Q: The target is a LURP-one-related family protein from Streptococcus: MKRFEIKQKFWSLAGKFDIKDDDGQLAYQVQGSFLRWPKEFTISDSQGRLVSHIKHHFRLLFPRFTVTFADGRQIIIQKKWSFLKARYDISDFGLKVAGDIWNMNFRLLDQRREVANIHQQWLKIPSTYHLEIADDQLTDLVISLVIAIDYVKSLESRNSSASS

The starting minibinder is: DISFDAEQDVELRIDEDGNLVLDFIATFTYEDDNGNRHEVTSRKTFTVPYRLYEGFEDEDEIEELIEYFAKGYMLLFFLFMLAIIAARNQ

The predicted pose of the binder on its target:
Amino acid sequence: MKRFEIKQKFWSLAGKFDIKDDDGQLAYQVQGSFLRWPKEFTISDSQGRLVSHIKHHFRLLFPRFTVTFADGRQIIIQKKWSFLKARYDISDFGLKVAGDIWNMNFRLLDQRREVANIHQQWLKIPSTYHLEIADDQLTDLVISLVIAIDYVKSLESRNSSASS
Amino acid sequence: DISFDAEQDVELRIDEDGNLVLDFIATFTYEDDNGNRHEVTSRKTFTVPYRLYEGFEDEDEIEELIEYFAKGYMLLFFLFMLAIIAARNQ
Repeated sequence: MKRFEIKQKFWSLAGKFDIKDDDGQLAYQVQGSFLRWPKEFTISDSQGRLVSHIKHHFRLLFPRFTVTFADGRQIIIQKKWSFLKARYDISDFGLKVAGDIWNMNFRLLDQRREVANIHQQWLKIPSTYHLEIADDQLTDLVISLVIAIDYVKSLESRNSSASS
Repeated sequence: DISFDAEQDVELRIDEDGNLVLDFIATFTYEDDNGNRHEVTSRKTFTVPYRLYEGFEDEDEIEELIEYFAKGYMLLFFLFMLAIIAARNQ
């Protein structure tokens, strides 16, 4: 069982930050793209090895976000009329999502067995995401998914303010 | 009925005069009447004079400017591709 606490991020153009484990040791680094739009992010492990790449696809109708892992498997986040109705495709991993992924309150299921639990701790300052991961082999997946969702939420918050 | 999709990426740079240079790469995918899929890539460079953004205070204003040009280019590319597809289906 691995546990992580990830603070909700204030994303910037550079988009650089570290993720630490329960012992306070570096576990992942997130690095934003230089001089590209839409922004892209690379997630590396503590050894600097590639874990995943998050890409925002600017499309004619609805944006799409992909998380591409070092082995080529992908997570796809497809916006519909709102991100509340977005489609989250993690079928490459043989897992299903149960719960409310947009509000960061969900579980990952291997068939019917819970292998990860994610929830937001609203009473902490800043608000944090609590991750419980049953298998170390799923850590890269869960970290990358949570970071991608946090980024997508930050974009939606910005766009809602501009549209208003 | 034609099934289509379009996607765009932009590379950014600042030239020697301080102008913002946008290198657009757009891809249009469509399926013709025979069910064959086609992919067309267009590349275009736009230069935004410094005077148009010199008063901007943060990254969000610059990203909104880029998005404005990206939407305009995407729309023009889409309309051009529709005209080509219509002409071929004569």

The structures and binding effects discussed here all come from computation, with nothing measured in a laboratory.

In round one, what do the binder swaps A6I and L12G do?

A: They are predicted to boost binding. Both positions, on the binder's first strand, keep their backbone hydrogen bonds to the target's L60 and L35 but lose side-chain packing. The pose shifts, and binder D5 gains hydrogen bonds to the backbone of target L60 and L61, which may explain the improvement. This becomes the working design.

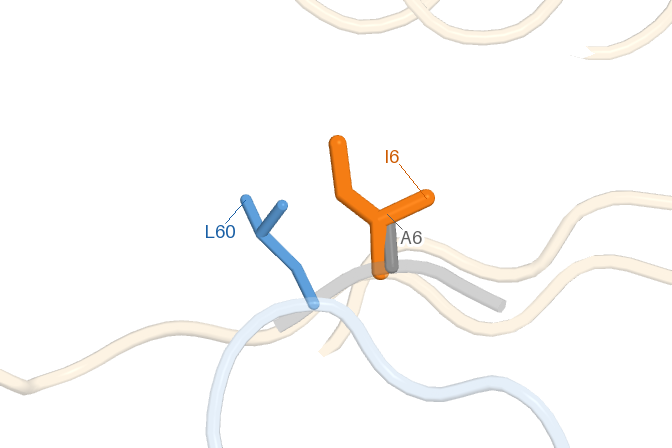
A6I near target L60, with the old binder overlaid on the new pose; close-ups show old side chains gray, new ones orange and target residues blue. In every panel, a dashed line is a polar contact in that particular model; only those that persist from model to model count as bonds in the text.

Q: What about E11I with I66M?

A: Predicted affinity rises, and both are kept. On the strand, I11 packs against target R36, replacing a salt bridge. On the binder's first helix, flexible M66 reaches R36 as well as the target L35 that isoleucine touched. Arginine's hydrocarbon stem may suit such nonpolar neighbors.

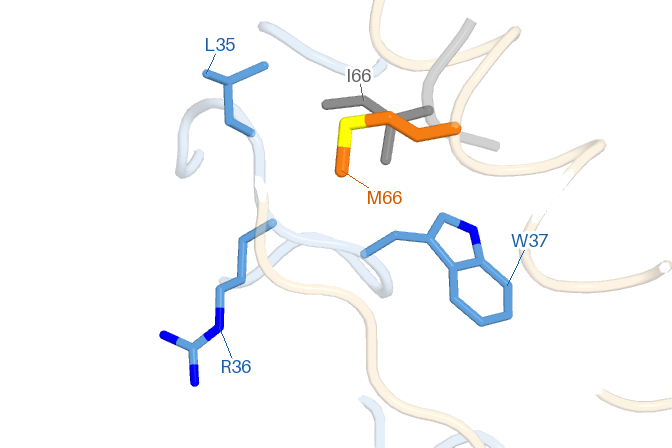
I66M with target L35, R36 and W37.

Q: And Q8V with E67G?

A: The result is expected to be a much stronger binder and becomes the working design. Position 8 keeps its backbone bond to target F58, and its side chain now packs on F58 instead of W37. Glycine at helix position 67 gives up a salt bridge to target R158 and most contact with W37. Valine suits strands, and glycine may leave room for the tryptophan, but their contributions cannot be separated.

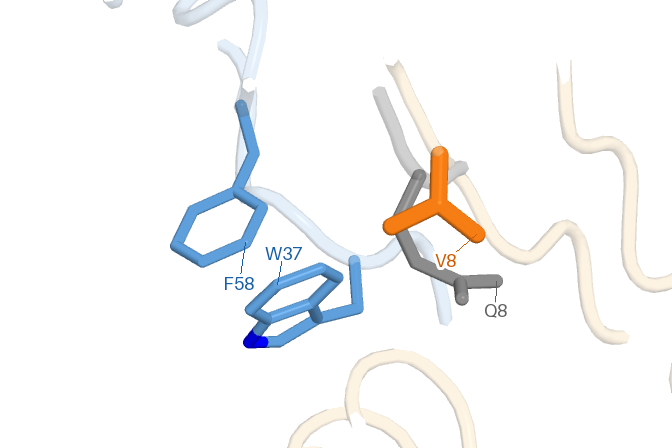
Q8V with target W37 and F58.

Q: How do D60E and G72Y fare?

A: Predicted affinity is essentially unchanged, so neither is adopted. Both lie on the helix, where position 60 only grazes the target with either acid and position 72 makes no lasting contact.

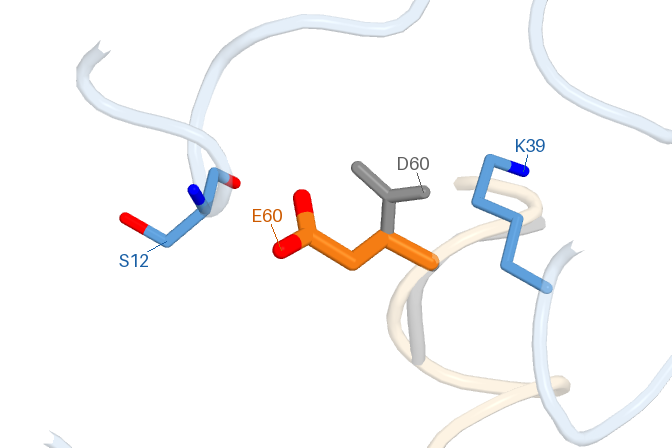
D60E with target S12 and K39.

Q: What happens with V8F and G67W?

A: They are predicted to diminish binding. F8 still packs on target F58 and W67 now meets target W37, but binder K71 loses contact with both rings. The larger side chains may crowd this patch. The working design stands.

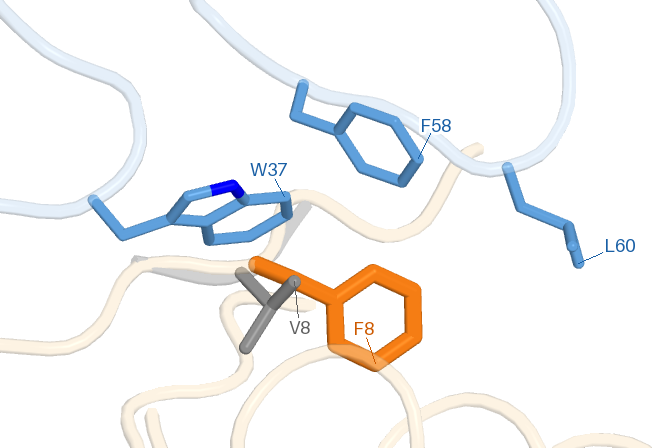
V8F with target W37, F58 and L60.

Q: What comes of D5G and E59M?

A: The pair is predicted to be harmless, with no gain to carry forward. G5 loses aspartate's hydrogen bonds to the backbone of target L60, L61 and F62. On the helix, M59 trades a salt bridge with target K39 for added packing on L35. Gains and losses may cancel.

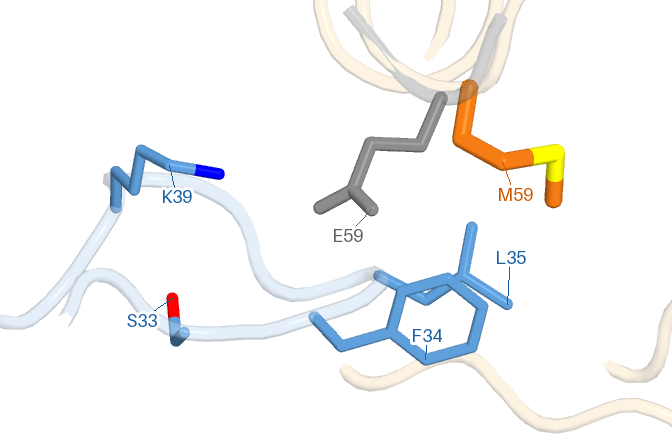
E59M with target S33, F34, L35 and K39.

Q: What about I6V with A70Q?

A: Predicted affinity falls, and both are dropped. In the working design I6 packs on target L60, whereas the shorter valine keeps only the backbone bond. On the helix, Q70 adds a hydrogen bond to target W37 and contact with F58, but binder V8 loses its packing on F58, perhaps displaced by the glutamine.

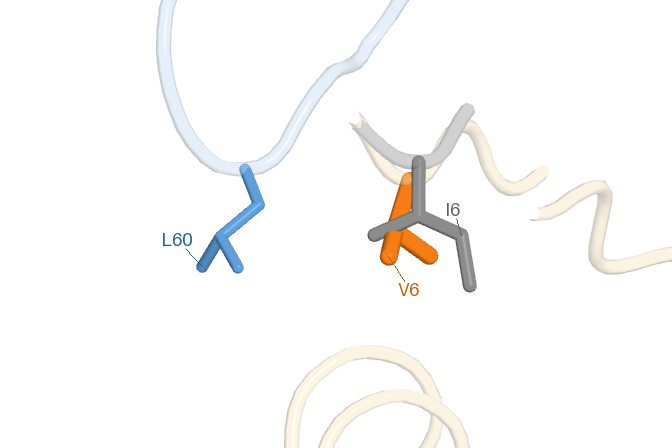
I6V with target L60.

Q: And V8L with E31I?

A: This version is expected to be a weaker binder and is set aside. L8 holds the backbone bond to target F58 but loses valine's packing there. Position 31, on the second strand, stays clear of the target, so leucine's shape is the likelier cause.

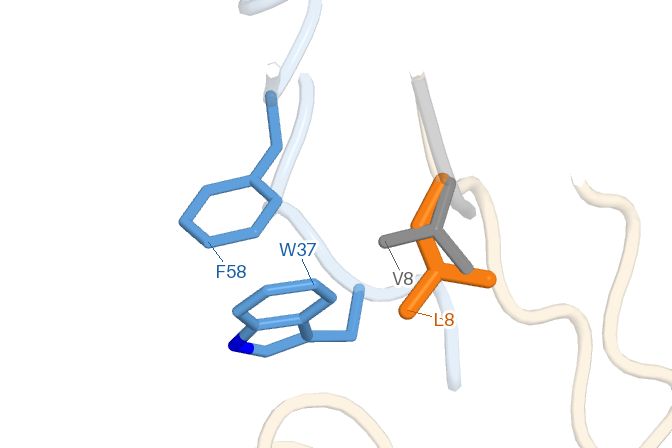
V8L with target W37 and F58.

Q: What do I2A and E7W do?

A: They are predicted to be harmful and are not kept. Alanine removes the loop residue I2's hydrophobic contacts with target L61, F62 and W81. W7 still lies against target R59 but lacks glutamate's salt bridge to it and hydrogen bond to H57. Either loss could matter.

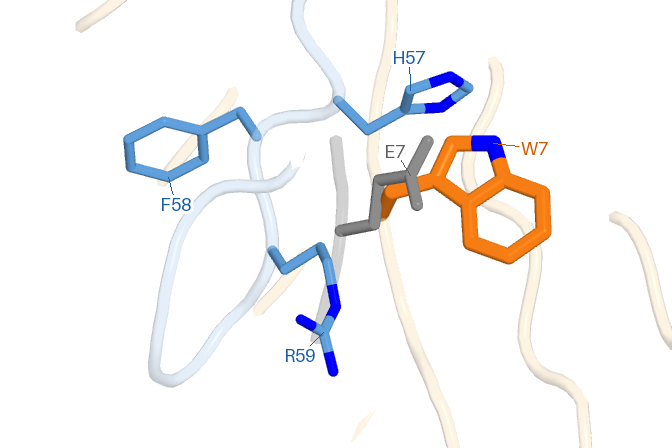
E7W with target H57, F58 and R59.

Q: How about R13Q with A70T?

A: Predicted affinity is lower, so the working design stays. Strand position 13 only brushes target L35 either way. T70 touches target W37 as alanine did, but binder M66 and K71 lose that ring. Together with A70Q, this suggests little spare room at position 70.

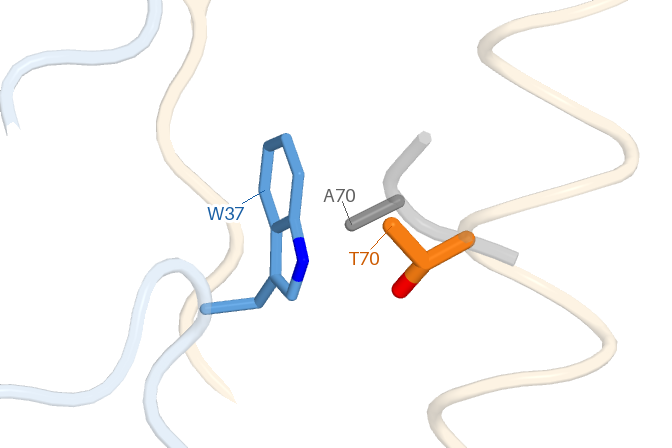
A70T near target W37, with the old binder overlaid on the new pose.

Q: What happens when I6V is paired with V8E?

A: The combination is predicted to diminish binding and is discarded. Both backbone bonds survive, and V6 still packs on target L60 this time. E8 loses the packing on target F58, plausibly because a charged side chain suits that hydrophobic spot poorly.

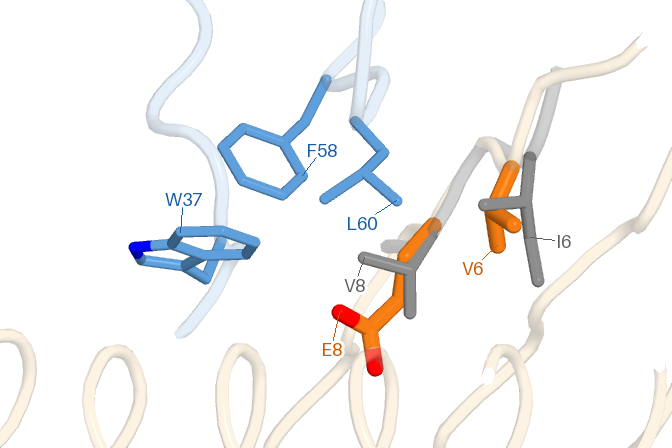
I6V and V8E with target W37, F58 and L60.

Q: And I6V with V8F?

A: Predicted affinity falls, leaving the working design in place. V6 loses its packing on target L60. F8 keeps contact with target F58, but binder K71 loses target W37, as in the earlier V8F round. Crowding is possible, though neither swap appears alone.

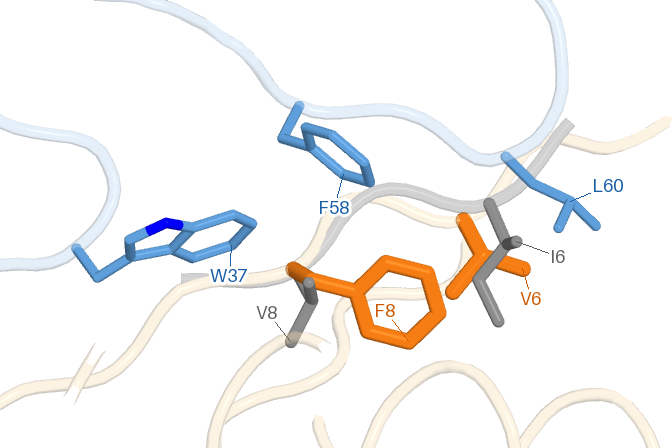
V8F and I6V with target W37, F58 and L60.

Q: What about E59Q with I84K?

A: Predicted affinity holds about level, and neither is retained. Q59 still packs on target F34 but loses the salt bridge to K39, suggesting that this charge is dispensable. Position 84, farther along the helix, has no stable target contact with either residue.

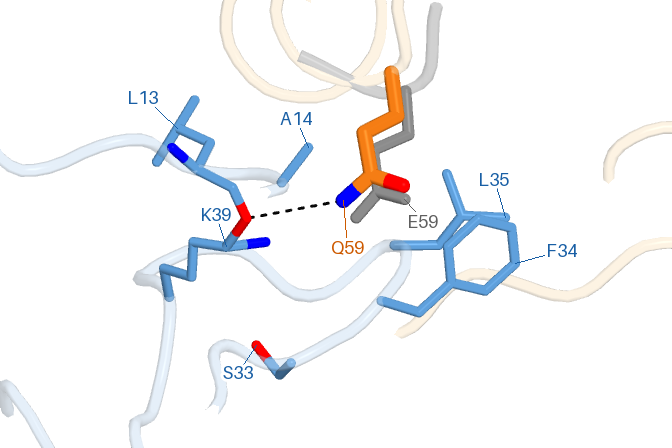
E59Q with target residues including F34, L35 and K39.

Q: And E59Q with D60S?

A: These are predicted to be harmless, without earning a place. Q59 keeps target F34 and replaces the salt bridge with a hydrogen bond to the backbone of target S33. S60 touches target L13, where aspartate only skimmed S12 and K39. The new contacts bring no evident net benefit.

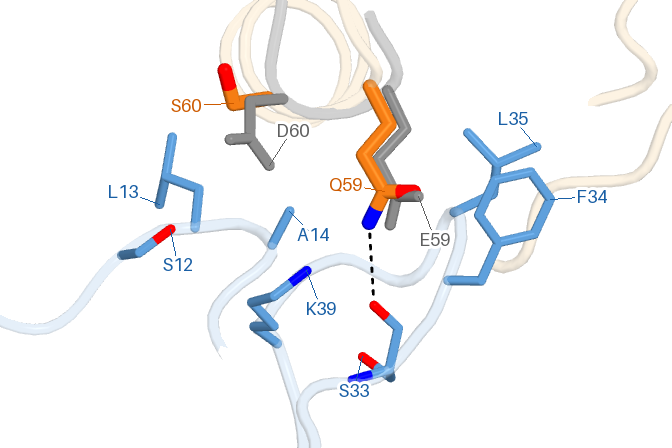
E59Q and D60S with target residues including L13, S33, F34 and K39.

Q: How do E59D and I62Q fare?

A: The design is expected to be a far weaker binder and is dropped. D59 loses target F34 and K39, Q62 loses isoleucine's packing on target L35, and the pose shifts. Since position 59 tolerates other swaps, putting a polar group at hydrophobic helix position 62 is a plausible cause, though the short aspartate may contribute.

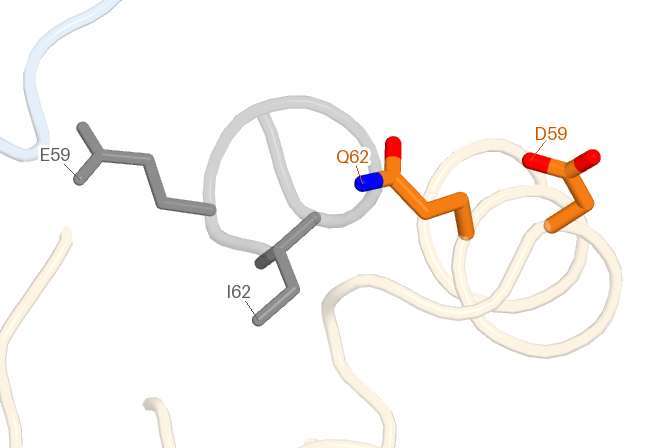
E59D and I62Q, with the old binder overlaid on the new pose and no target residue near enough to draw.

Q: What comes of D60T and E63I?

A: Predicted affinity barely moves, so nothing is carried forward. T60 loses aspartate's marginal contacts. On the helix, I63 gives up glutamate's hydrogen bond to the backbone of target L35 and salt bridge to K39, but extends its packing from L35 to R36 and W37. That added packing may compensate.

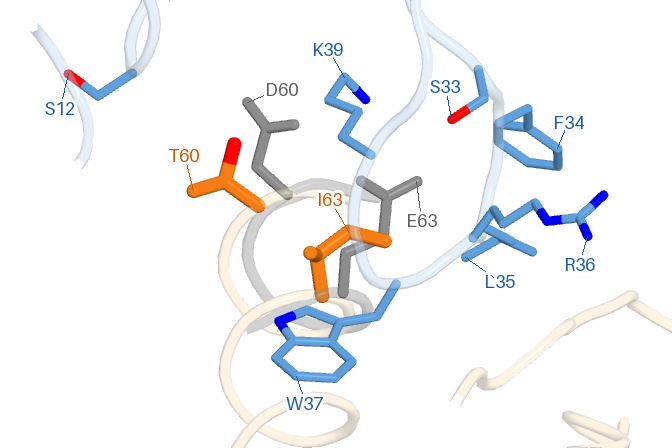
E63I and D60T with target residues including L35, R36, W37 and K39.

Q: What about E7D with D60P?

A: They are predicted to be harmful, and the working design remains. D7 keeps the charge but seems too short to maintain glutamate's bonds to target H57 and R59. P60 makes no steady contact, and proline could also disturb the helix.

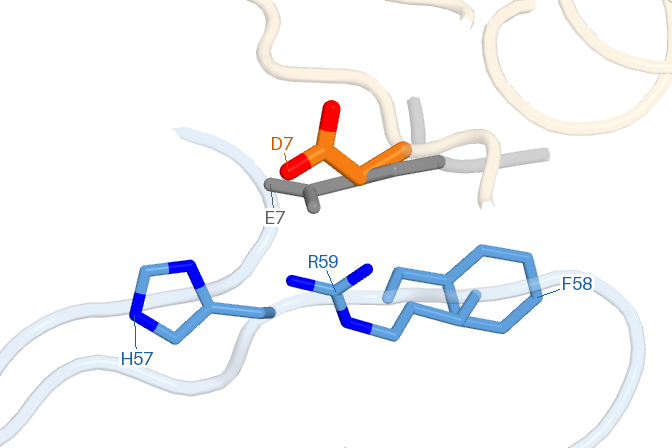
E7D with target H57, F58 and R59.

Q: And E59I with E63V?

A: Predicted affinity is about the same, so neither is adopted. Both salt bridges to target K39 disappear, as does the hydrogen bond to L35. I59 packs on target F34 and L35, and V63 on L35 and W37, so hydrophobic contact again appears to substitute.

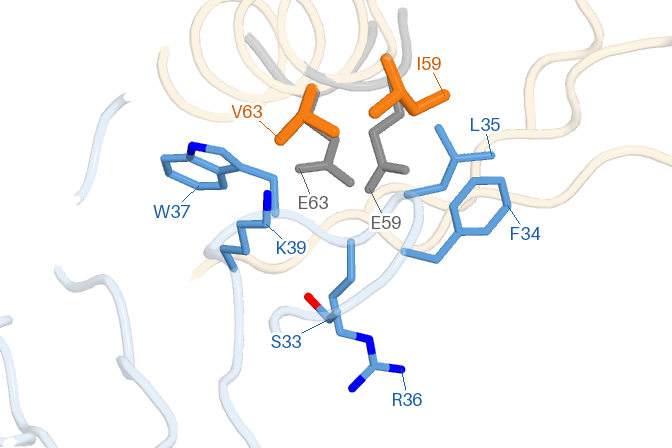
E63V and E59I with target residues including F34, L35, W37 and K39.

Q: Which design is best overall?

A: The working design from round three, which carries A6I, Q8V, E11I, L12G, I66M and E67G. It is expected to be a much stronger binder than the start, and its interface is predicted with confidence.

Its sequence is: DISFDIEVDVIGRIDEDGNLVLDFIATFTYEDDNGNRHEVTSRKTFTVPYRLYEGFEDEDEIEELMGYFAKGYMLLFFLFMLAIIAARNQ

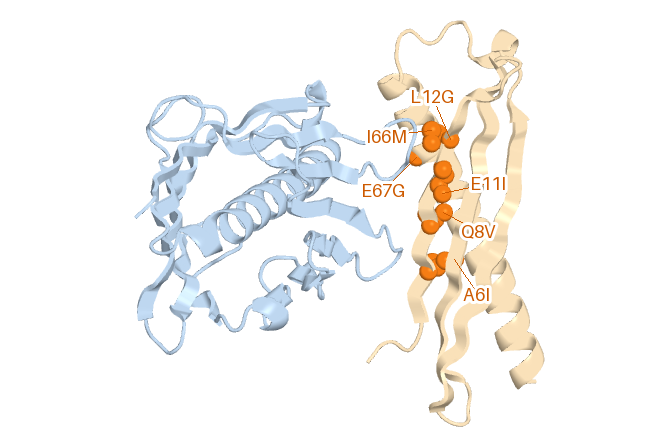
The final complex, with the target pale blue, the binder pale orange and side chains that differ from the start as orange spheres.

Q: What does this target want from a binder?

A: The predictions favor a strand whose backbone at positions 6, 8, 10 and 12 hydrogen-bonds to target L60, F58, W37 and L35, supported by a helix that covers those hydrophobic side chains.

Along the strand, they favor isoleucine at 6, compact valine at 8 and a glutamate at 7 long enough to reach target H57 and R59. Binder I11 packs on target R36, and I2 on L61, F62 and W81. Along the helix, they favor hydrophobic I62 and M66 against target L35 and small residues at 67 and 70 near W37, while K71, M74 and F78 cover the patch formed by target W37, F58 and L60. Positions 59 and 63 accept either glutamate or nonpolar side chains.

The predictions argue against bulk or charge at 8, larger residues at 67 or 70, trimming 2, 6 or 7, and a polar residue at 62. Because every swap comes with a partner, these preferences for individual positions remain inferences.